Designing a minibinder against fluoroacetyl-CoA thioesterase

This site on fluoroacetyl-CoA thioesterase from Actinomycetes presents two kinds of chemistry side by side. Its strands expose hydrophobic side chains among charged ones, while its helical stretch is rich in arginine and lysine. A binder has to cover nonpolar surface without stripping water from charges that it leaves unpaired.

The target sequence: MSERFAVGATAVREHVVRAEDCATHWENDLPVLATPVLLWLAEVTCMKVVEGALEPSEMTVGFKHDNAQHVAATPEGWTVTVTAEVTEVDGRMLTFAVRAHDGVEVVYRGTHVRAVIDREKFLRRFEEKVARS

The starting binder, 76 residues long: SETMEQKFRRELAGMNPEQKKKKLREMLRKMRDPNFAEKQGMSENEYMNLAYFMLDEADDDLGPDDPDYRAFLASL

In silico complex, binder last:
């Protein structure tokens, strides 16, 4: 019997680097893929890995990135391939290994953790926080 | 081995509503200690599992105005 979330499950996402993805749009005057965009790609790729295993009332929220390393630059117009794999399932806490490759070399590697949450309960707590402000 | 969340779930399973509320409040107060996880030898994932369980149970059994629930939320 498999766990609801399987260690070793993967997803792949391809992304063509746009001008708005470059560090020049992130307050750093360098015409290369910006690190925050890689973090966004890591998160959405991890979401894709487990989306089919979620109950209708569930979603995941990002908890942390560990050892996020942007190790090579990628120019506008190139395709970055992002791969995410579940490496640990610990109750509602899901750990992923993430890598990205730009066709020449690995450009990103890191660990990402997401929590499975009940969407309506999470939103209720958020709305209650807003109402108290 | 059994996590603190698993132990606490088992403890609550046999309680009436008033006993459950009392136990939830007690645990919420303990978890406000910023060193709780370290003192209990819990990994970060074990702590977050317990924390999300506590938030869900507090929403259901105590309600949003409970002072112990609100204090725990503020400590996260």
């Amino acid at each position: 019997m498999s766990e609801r979330f399987a260690v070793g499950a993967t997803a792949v996402r391809e992304h063509v680097v746009r001008a708005e993805d470059c560090a020049t749009h992130w307050e750093n005057d360098l015409p290369v893929l910006a690190t925050p965009v890689l973090l966004w790609l890591a998160e959405v790729t991890c979401m894709k890995v487990v989306e089919g295993a979620l109950e209708p009332s569930e979603m995941t929220v990002g908890f942390k990135h560990d050892n996020a390393q942007h190790v090579a630059a990628t120019p506008e117009g190139w395709t970055v391939t992002v791969t995410a794999e579940v490496t640990e399932v610990d109750g509602r806490m899901l750990t992923f290994a993430v890598r990205a490759h730009d066709g020449v070399e690995v450009v990103y590697r890191g660990t990402h953790v997401r929590a499975v949450i009940d969407r309506e309960k999470f939103l209720r707590r958020f709305e209650e926080k807003v109402a108290r402000s | 081995s059994e996590t603190m969340e698993q132990k606490f779930r088992r403890e609550l399973a046999g309680m009436n509503p008033e006993q459950k509320k009392k136990k939830l409040r007690e645990m919420l107060r303990k978890m406000r200690d910023p060193n709780f996880a370290e003192k209990q030898g819990m990994s970060e994932n074990e702590y977050m599992n317990l924390a999300y369980f506590m938030l869900d149970e507090a929403d259901d059994d105590l309600g949003p105005d409970d002072p112990d629930y609100r204090a725990f939320l503020a400590s996260l």

Every structure and every effect on binding here comes from computational prediction, not measurement. Each trial alters the parent sequence, meaning the best binder so far, and is judged against it.

Trial 1 makes the substitutions Asn45Phe and Asp61Phe in the binder's fourth helix. Asn45 rests against target Asp90 and Met93, while Asp61 has no steady partner on the target. Together they yield a binder predicted to be tighter, and both are carried forward. Phe45 keeps the old contacts and adds target Glu88 and Val113, while Phe61 stays out of contact. Elsewhere, binder Asp59 gains a salt bridge to target Arg124. Fuller coverage of the strands by Phe45 is the likely benefit, though the substitutions are not tested separately.

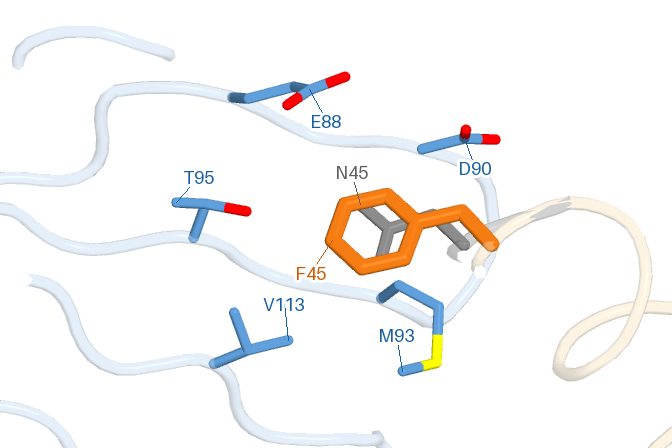
Asn45Phe beside target Glu88, Asp90, Met93 and Val113, with the old side chain gray, the new one orange and target residues blue. Only one of the repeated predictions is pictured each time, with dashes for its possible hydrogen bonds; the discussion ignores those that don't recur across predictions.

Trial 2 pairs Phe45Leu with Tyr52Asn. Phe45 covers the patch around target Met93, and Tyr52 lies against target Arg92, Ala115 and Ile117. The computed verdict is strongly detrimental, and the parent sequence stays. The variant cannot be placed reliably on the target. Removing both rings probably leaves too little side chain to cover the strands.

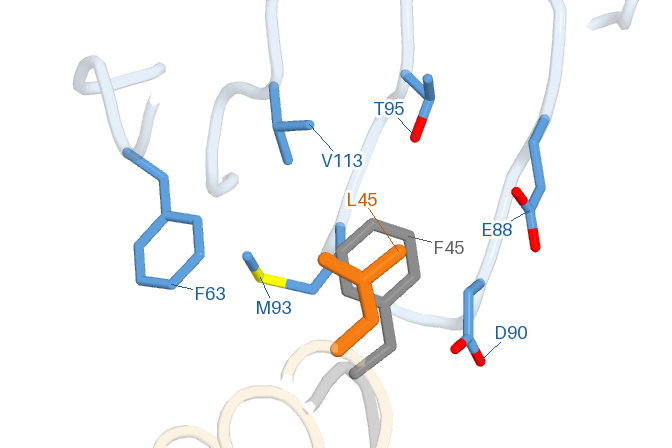
Phe45Leu near target Phe63, Asp90, Met93 and Val113.

Trial 3 combines Tyr52Lys and Phe53Tyr. Tyr52 meets target Arg92, Ala115 and Ile117, whereas Phe53 only grazes that arginine. Under these substitutions, predicted affinity goes down sharply. No dependable binding arrangement emerges. A lysine at position 52 would bring positive charge beside an arginine and nonpolar side chains, a plausible mismatch, though Tyr53 may contribute.

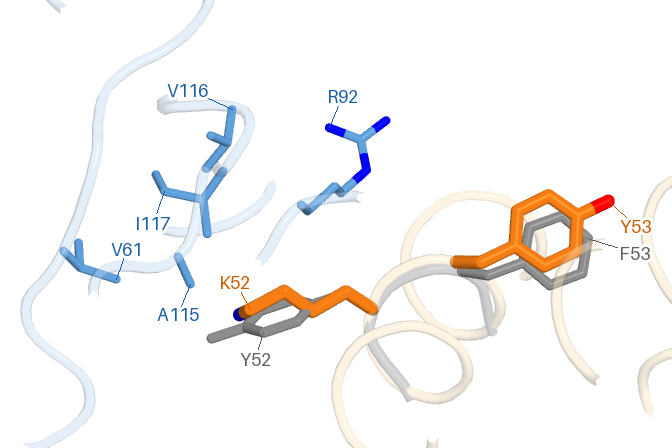
Tyr52Lys and Phe53Tyr near target Arg92, Ala115 and Ile117.

Trial 4 introduces Phe45Tyr and Tyr52Met, changing the rings that lie over target Met93 and Ile117, respectively. Modelled binding deteriorates, and neither is kept. Tyr45 touches target Lys64 in place of Glu88, and Met52 retains target Arg92 and Ala115 but misses Ile117. Binder Glu5 and Asn49 gain polar contacts with target Arg92. Methionine may be a partial stand-in for the ring, nonpolar but less broad, although the new hydroxyl at position 45 could also carry a cost.

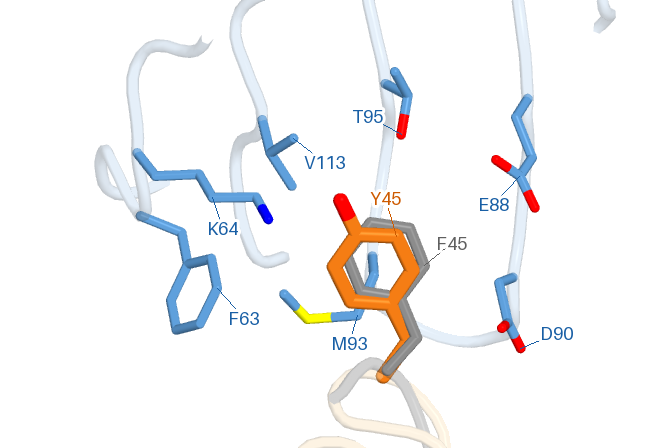
Phe45Tyr among target Lys64, Glu88, Asp90, Met93 and Val113.

Trial 5 tests Lys30Leu and Pro64Ile. Lys30, in the binder's second helix, makes no lasting target contact, and Pro64, in a loop, just brushes target Glu128. With these, the binder is predicted to grip the target far better, and both enter the parent sequence. Ile64 settles against target Arg124, Arg125 and Glu128, while Leu30 remains off the interface. Binder Leu55 and Tyr69 gain contacts with target Arg125, though binder Asp59 loses its salt bridge there. Long charged side chains have nonpolar stems, and isoleucine probably exploits them. An indirect effect of Leu30 remains possible.

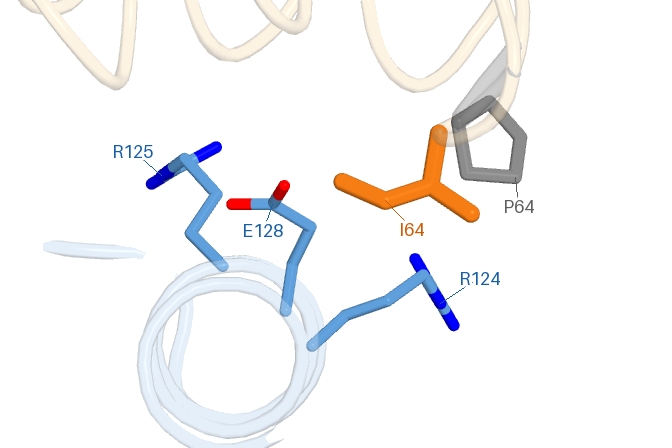
Pro64Ile beside target Arg124, Arg125 and Glu128.

Trial 6 makes Asn49Lys and Ile64Leu. Asn49 hydrogen bonds to the backbone of target Asp90 and Arg92 and to the Asp90 side chain, while Ile64 leans on the target helix. Predicted affinity for the variant goes down steeply, and its placement is uncertain. Lysine probably cannot replace a short amide that both donates and accepts hydrogen bonds.

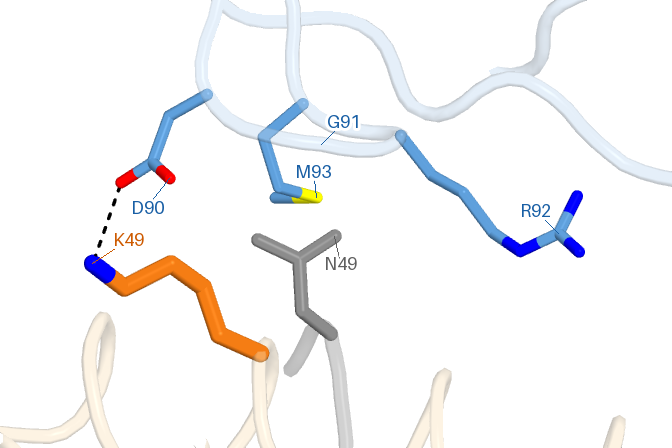
Asn49Lys near target Asp90, Gly91, Arg92 and Met93.

Trial 7 pairs Asn49Gln with Arg70Asn. Asn49 bonds to the target turn from Asp90 to Arg92, and Arg70 forms a salt bridge with target Glu128. The pair yields a binder expected to be much looser, with no trustworthy model of the complex. Glutamine keeps the amide but adds a carbon, which may spoil the hydrogen bond geometry. Losing the charge at position 70 could matter too.

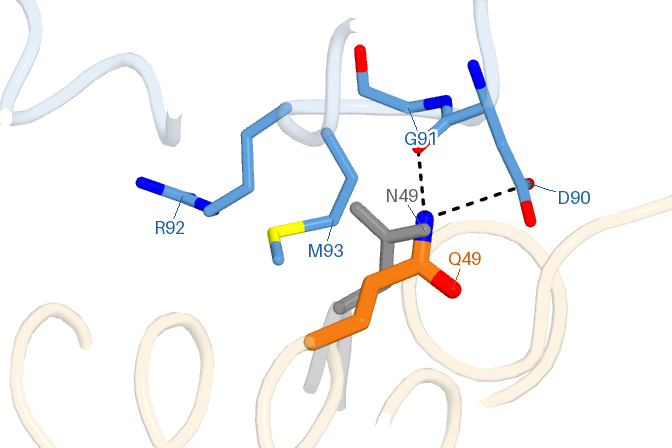
Asn49Gln beside target Asp90, Gly91 and Arg92.

Trial 8 combines Phe53Tyr and Asp59Glu. Phe53 skims target Arg92, while Asp59 touches target Lys121 and pairs with target Arg124. The predicted verdict is heavily detrimental. Tyr53 still makes only glancing contact, and Glu59 bridges target Arg124 and Arg125 but leaves Lys121. Binder Tyr69 trades its packing against target Arg125 for a hydrogen bond, and binder Arg70 loses packing against target Glu128. Disturbed packing may outweigh the added salt bridge, but the contacts do not clearly explain so large a loss.

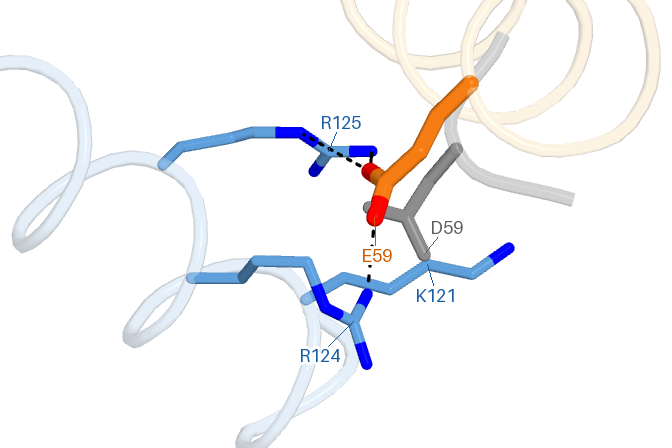
Asp59Glu among target Lys121, Arg124 and Arg125.

Trial 9 tests Phe45Tyr with Ala74Asp. Phe45 covers target Glu88, Asp90, Met93 and Val113, and Ala74 scarcely reaches target Arg132. Under these substitutions, computed affinity falls a long way. Asp74 forms a salt bridge with that arginine, Tyr45 again exchanges target Glu88 for Lys64, and binder Ile64 loses target Arg124. Tyr45 also appears in trial 4, hinting that its hydroxyl suits this patch poorly, though neither trial isolates it.

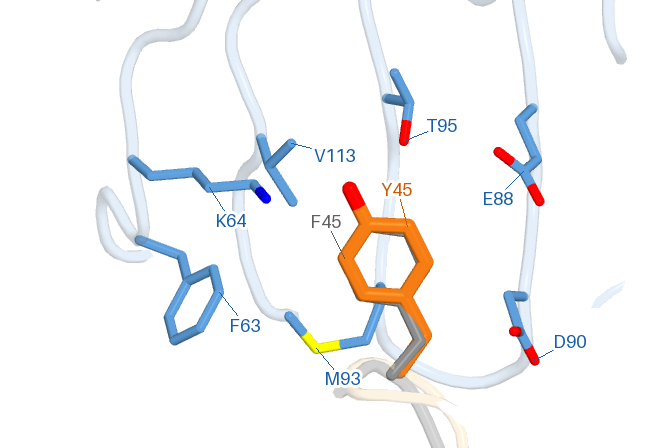
Phe45Tyr near target Lys64, Glu88, Met93 and Val113.

Trial 10 introduces Asp56Gly and Ala74Ser. Asp56 forms salt bridges with target Arg92 and Arg125 and touches target Lys121, while Ala74 sits at the edge of target Arg132. Predicted binding deteriorates severely, and no reliable complex results. Glycine removes a carboxylate that links the target's turn and helix, and it tends to destabilize helices, so either effect could be responsible.

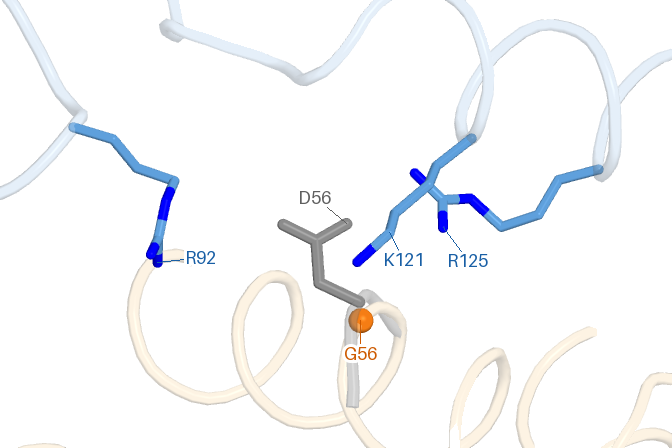
Asp56Gly beside target Arg92, Lys121 and Arg125.

Trial 11 makes Phe45Asn, restoring the starting residue, together with Ile64Leu. Phe45 spans the patch around target Met93, and Ile64 meets target Arg124, Arg125 and Glu128. With these, the binder is modelled to grip far worse. Asn45 reaches only target Met93, Leu64 misses target Arg125, and binder Asn49 loses its bond to the target Asp90 side chain. Thinner packing in both regions is the likely cause.

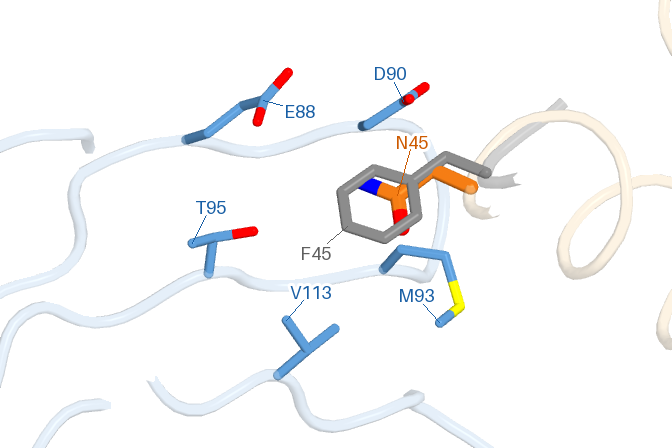
Phe45Asn near target Glu88, Asp90, Met93 and Val113.

Trial 12 pairs Phe45Ile with Asn49Trp. Phe45 lies over target Met93 and Val113, a helical turn away from Asn49 and its bonds to target Asp90 and Arg92. Predicted affinity for this variant drops greatly, and its contacts cannot be assigned with confidence. Tryptophan is probably too bulky for the asparagine's place, and isoleucine lacks the flat face of phenylalanine.

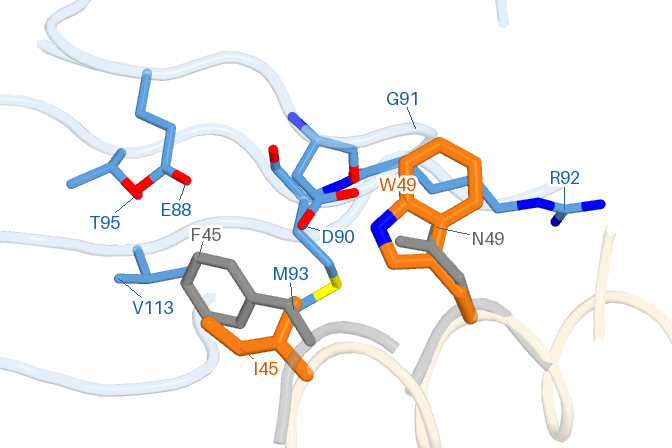
Asn49Trp and Phe45Ile laid onto the parent's pose, near target Asp90, Arg92, Met93 and Val113.

Trial 13 combines Leu55Lys and Asp56Glu. Leu55 rests against target Arg125, and Asp56 bridges target Arg92 and Arg125. The substitutions yield a much looser binder in the prediction. It docks differently, with Lys55 pairing with target Glu88 and Glu56 close to the like charge of target Asp66. The shift suggests that the original arrangement poorly accommodates a lysine facing arginine, a longer acid, or both.

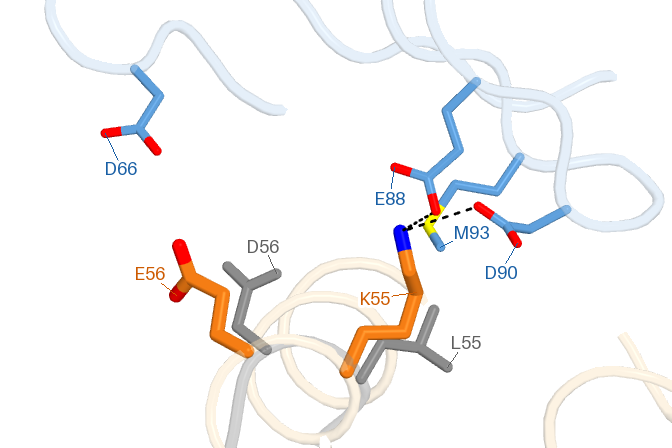
Leu55Lys and Asp56Glu near target Asp66, Glu88 and Asp90, with the parent laid onto the variant's pose.

Trial 14 tests Phe8Met and Ala51Leu, in the binder's first and fourth helices. Neither original residue touches the target steadily. The computed verdict is beneficial, and both join the parent sequence. The new side chains also stay off the target. Binder Arg9 is no longer close to the like charge of target Arg92, but binder Leu55 loses its backbone hydrogen bond and Ile64 leaves target Arg124. These contacts offer no clear explanation, and a change in the binder's internal packing is one possibility.

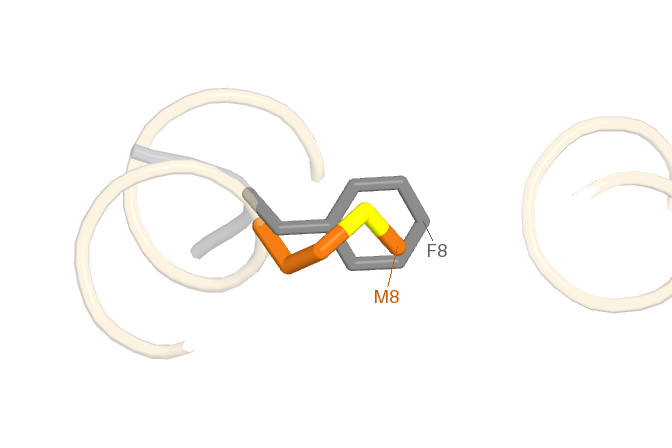
Phe8Met, with no target residue near enough to be drawn.

Trial 15 makes Tyr52Glu and Leu55Ala. Tyr52 covers target Arg92, Ala115 and Ile117, and Leu55 adjoins target Arg125. Under this pair, expected affinity goes down sharply. Ala55 still touches target Arg125, and Glu52 gains a salt bridge to it while binder Asp56 loses its own. Glu52 also gives up target Ala115 and Ile117. The variant appears to sacrifice nonpolar coverage merely to move a charge pair.

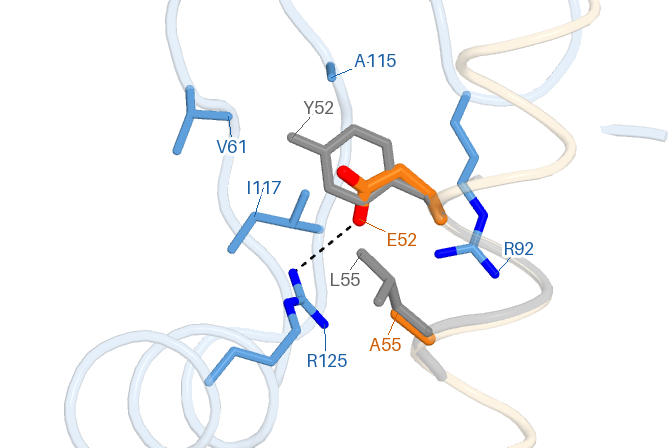
Tyr52Glu and Leu55Ala among target Arg92, Ala115, Ile117 and Arg125.

Trial 16 introduces Phe45Lys and Tyr52Asp. Phe45 now contacts target Asp90, Met93 and Val113, and Tyr52 contacts target Arg92, Ala115 and Ile117. Modelled binding deteriorates greatly, leaving no well-defined docking. Although each new charge has an opposite charge nearby, it probably cannot repay the loss of a ring over hydrophobic surface.

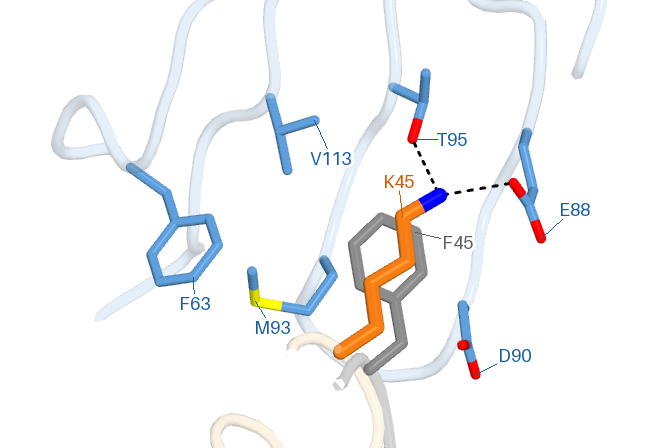
Phe45Lys beside target Glu88, Asp90, Met93 and Val113.

Trial 17 pairs Asn49Phe with Asp59Asn. Asn49 hydrogen bonds to the target turn, and Asp59 touches target Lys121 while pairing with target Arg124. With these, the binder is expected to grip far worse, and its position on the target is unresolved. Both changes plausibly remove polar interactions, since the phenyl ring cannot reproduce the amide's bonds and Asn59 carries no charge.

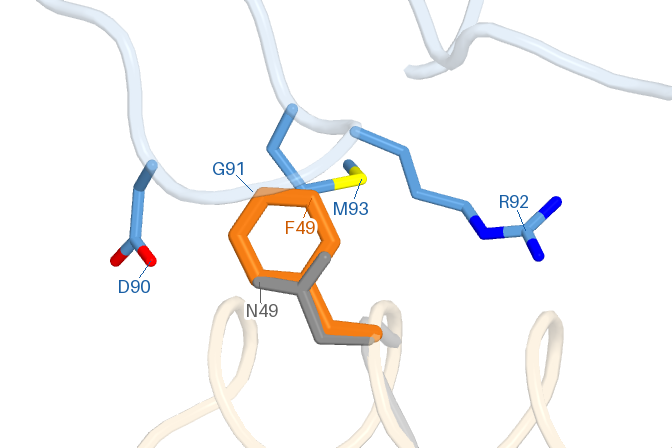
Asn49Phe laid onto the parent's pose, beside target Asp90, Gly91 and Arg92.

Trial 18 combines Met48Ile and Asp59Pro. Met48 nestles against target Phe63 and Met93, and Asp59 meets target Lys121 and Arg124. Predicted affinity for the variant falls steeply. Ile48 keeps the same neighbours, while Pro59 touches target Arg124 without a salt bridge. Binder Glu57 and Asp60 gain salt bridges, but binder Tyr69 and Leu73 come away from target Arg125. Proline may distort the binder's fourth helix and so displace the fifth.

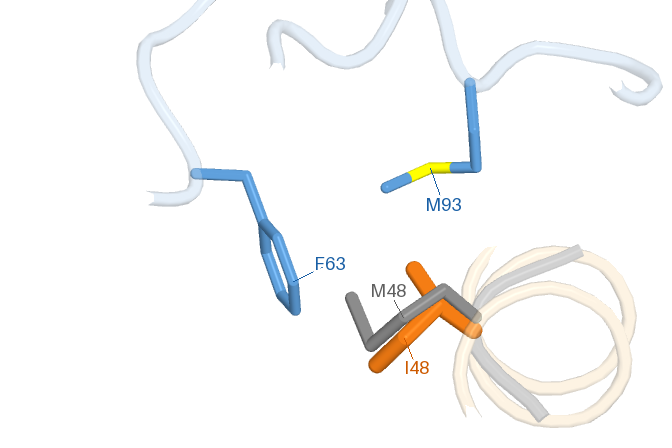
Met48Ile beside target Phe63 and Met93.

Trial 19 tests Asn49Asp and Tyr52Glu. Asn49 bonds to target Asp90 and Arg92, and Tyr52 lies across target Arg92, Ala115 and Ile117. The pair yields a binder predicted to be far looser, with no convincing placement. Asp49 would likely repel target Asp90 and lacks the amide's hydrogen bond donor, while Glu52 again removes the ring.

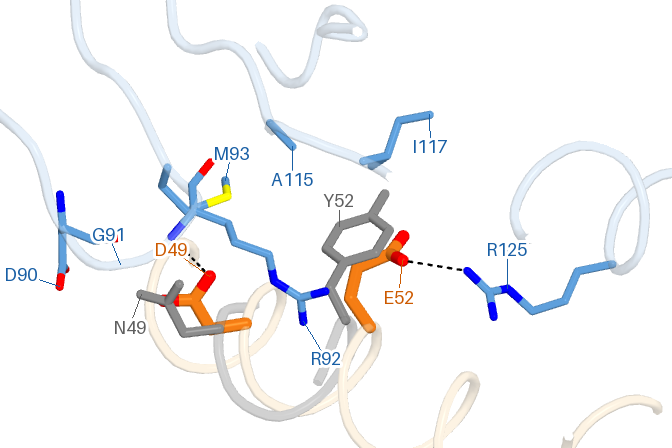
Asn49Asp and Tyr52Glu near target Asp90, Arg92, Ala115, Ile117 and Arg125.

The best design overall comes from trial 14 and carries Phe8Met, Lys30Leu, Asn45Phe, Ala51Leu, Asp61Phe and Pro64Ile. It is predicted to bind far better than the starting binder, with a confidently modelled interface.

The final sequence: SETMEQKMRRELAGMNPEQKKKKLREMLRLMRDPNFAEKQGMSEFEYMNLLYFMLDEADDFLGIDDPDYRAFLASL

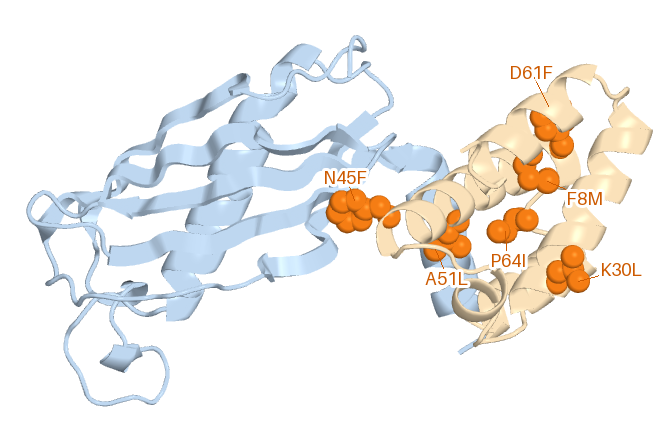
The final complex, with the target pale blue, the binder pale orange and side chains that differ from the start shown as orange spheres.

Against this target, the predictions favor a binder helix that covers the strands with large, mostly nonpolar side chains: Phe45 over target Met93 and Val113, Met48 against target Phe63, and Tyr52 across target Ala115 and Ile117. Among them they favor a short neutral amide, Asn49, bonded to the turn at target Asp90 and Arg92.

Along the target helix, they favor aspartates at binder positions 56, 59 and 60, facing target Arg125, Arg124 and Lys121, respectively. Binder Leu55, Ile64, Tyr69 and Leu73 supply packing around target Arg125 and Glu128, and binder Arg70 pairs with that glutamate.

The predictions disfavor replacing the rings at binder positions 45 and 52, enlarging or charging position 49, lengthening the aspartates at 56 and 59, putting glycine or proline in the contact helix, and gaining salt bridges at the expense of packing. Because every trial changes two residues, each single-position preference remains an inference.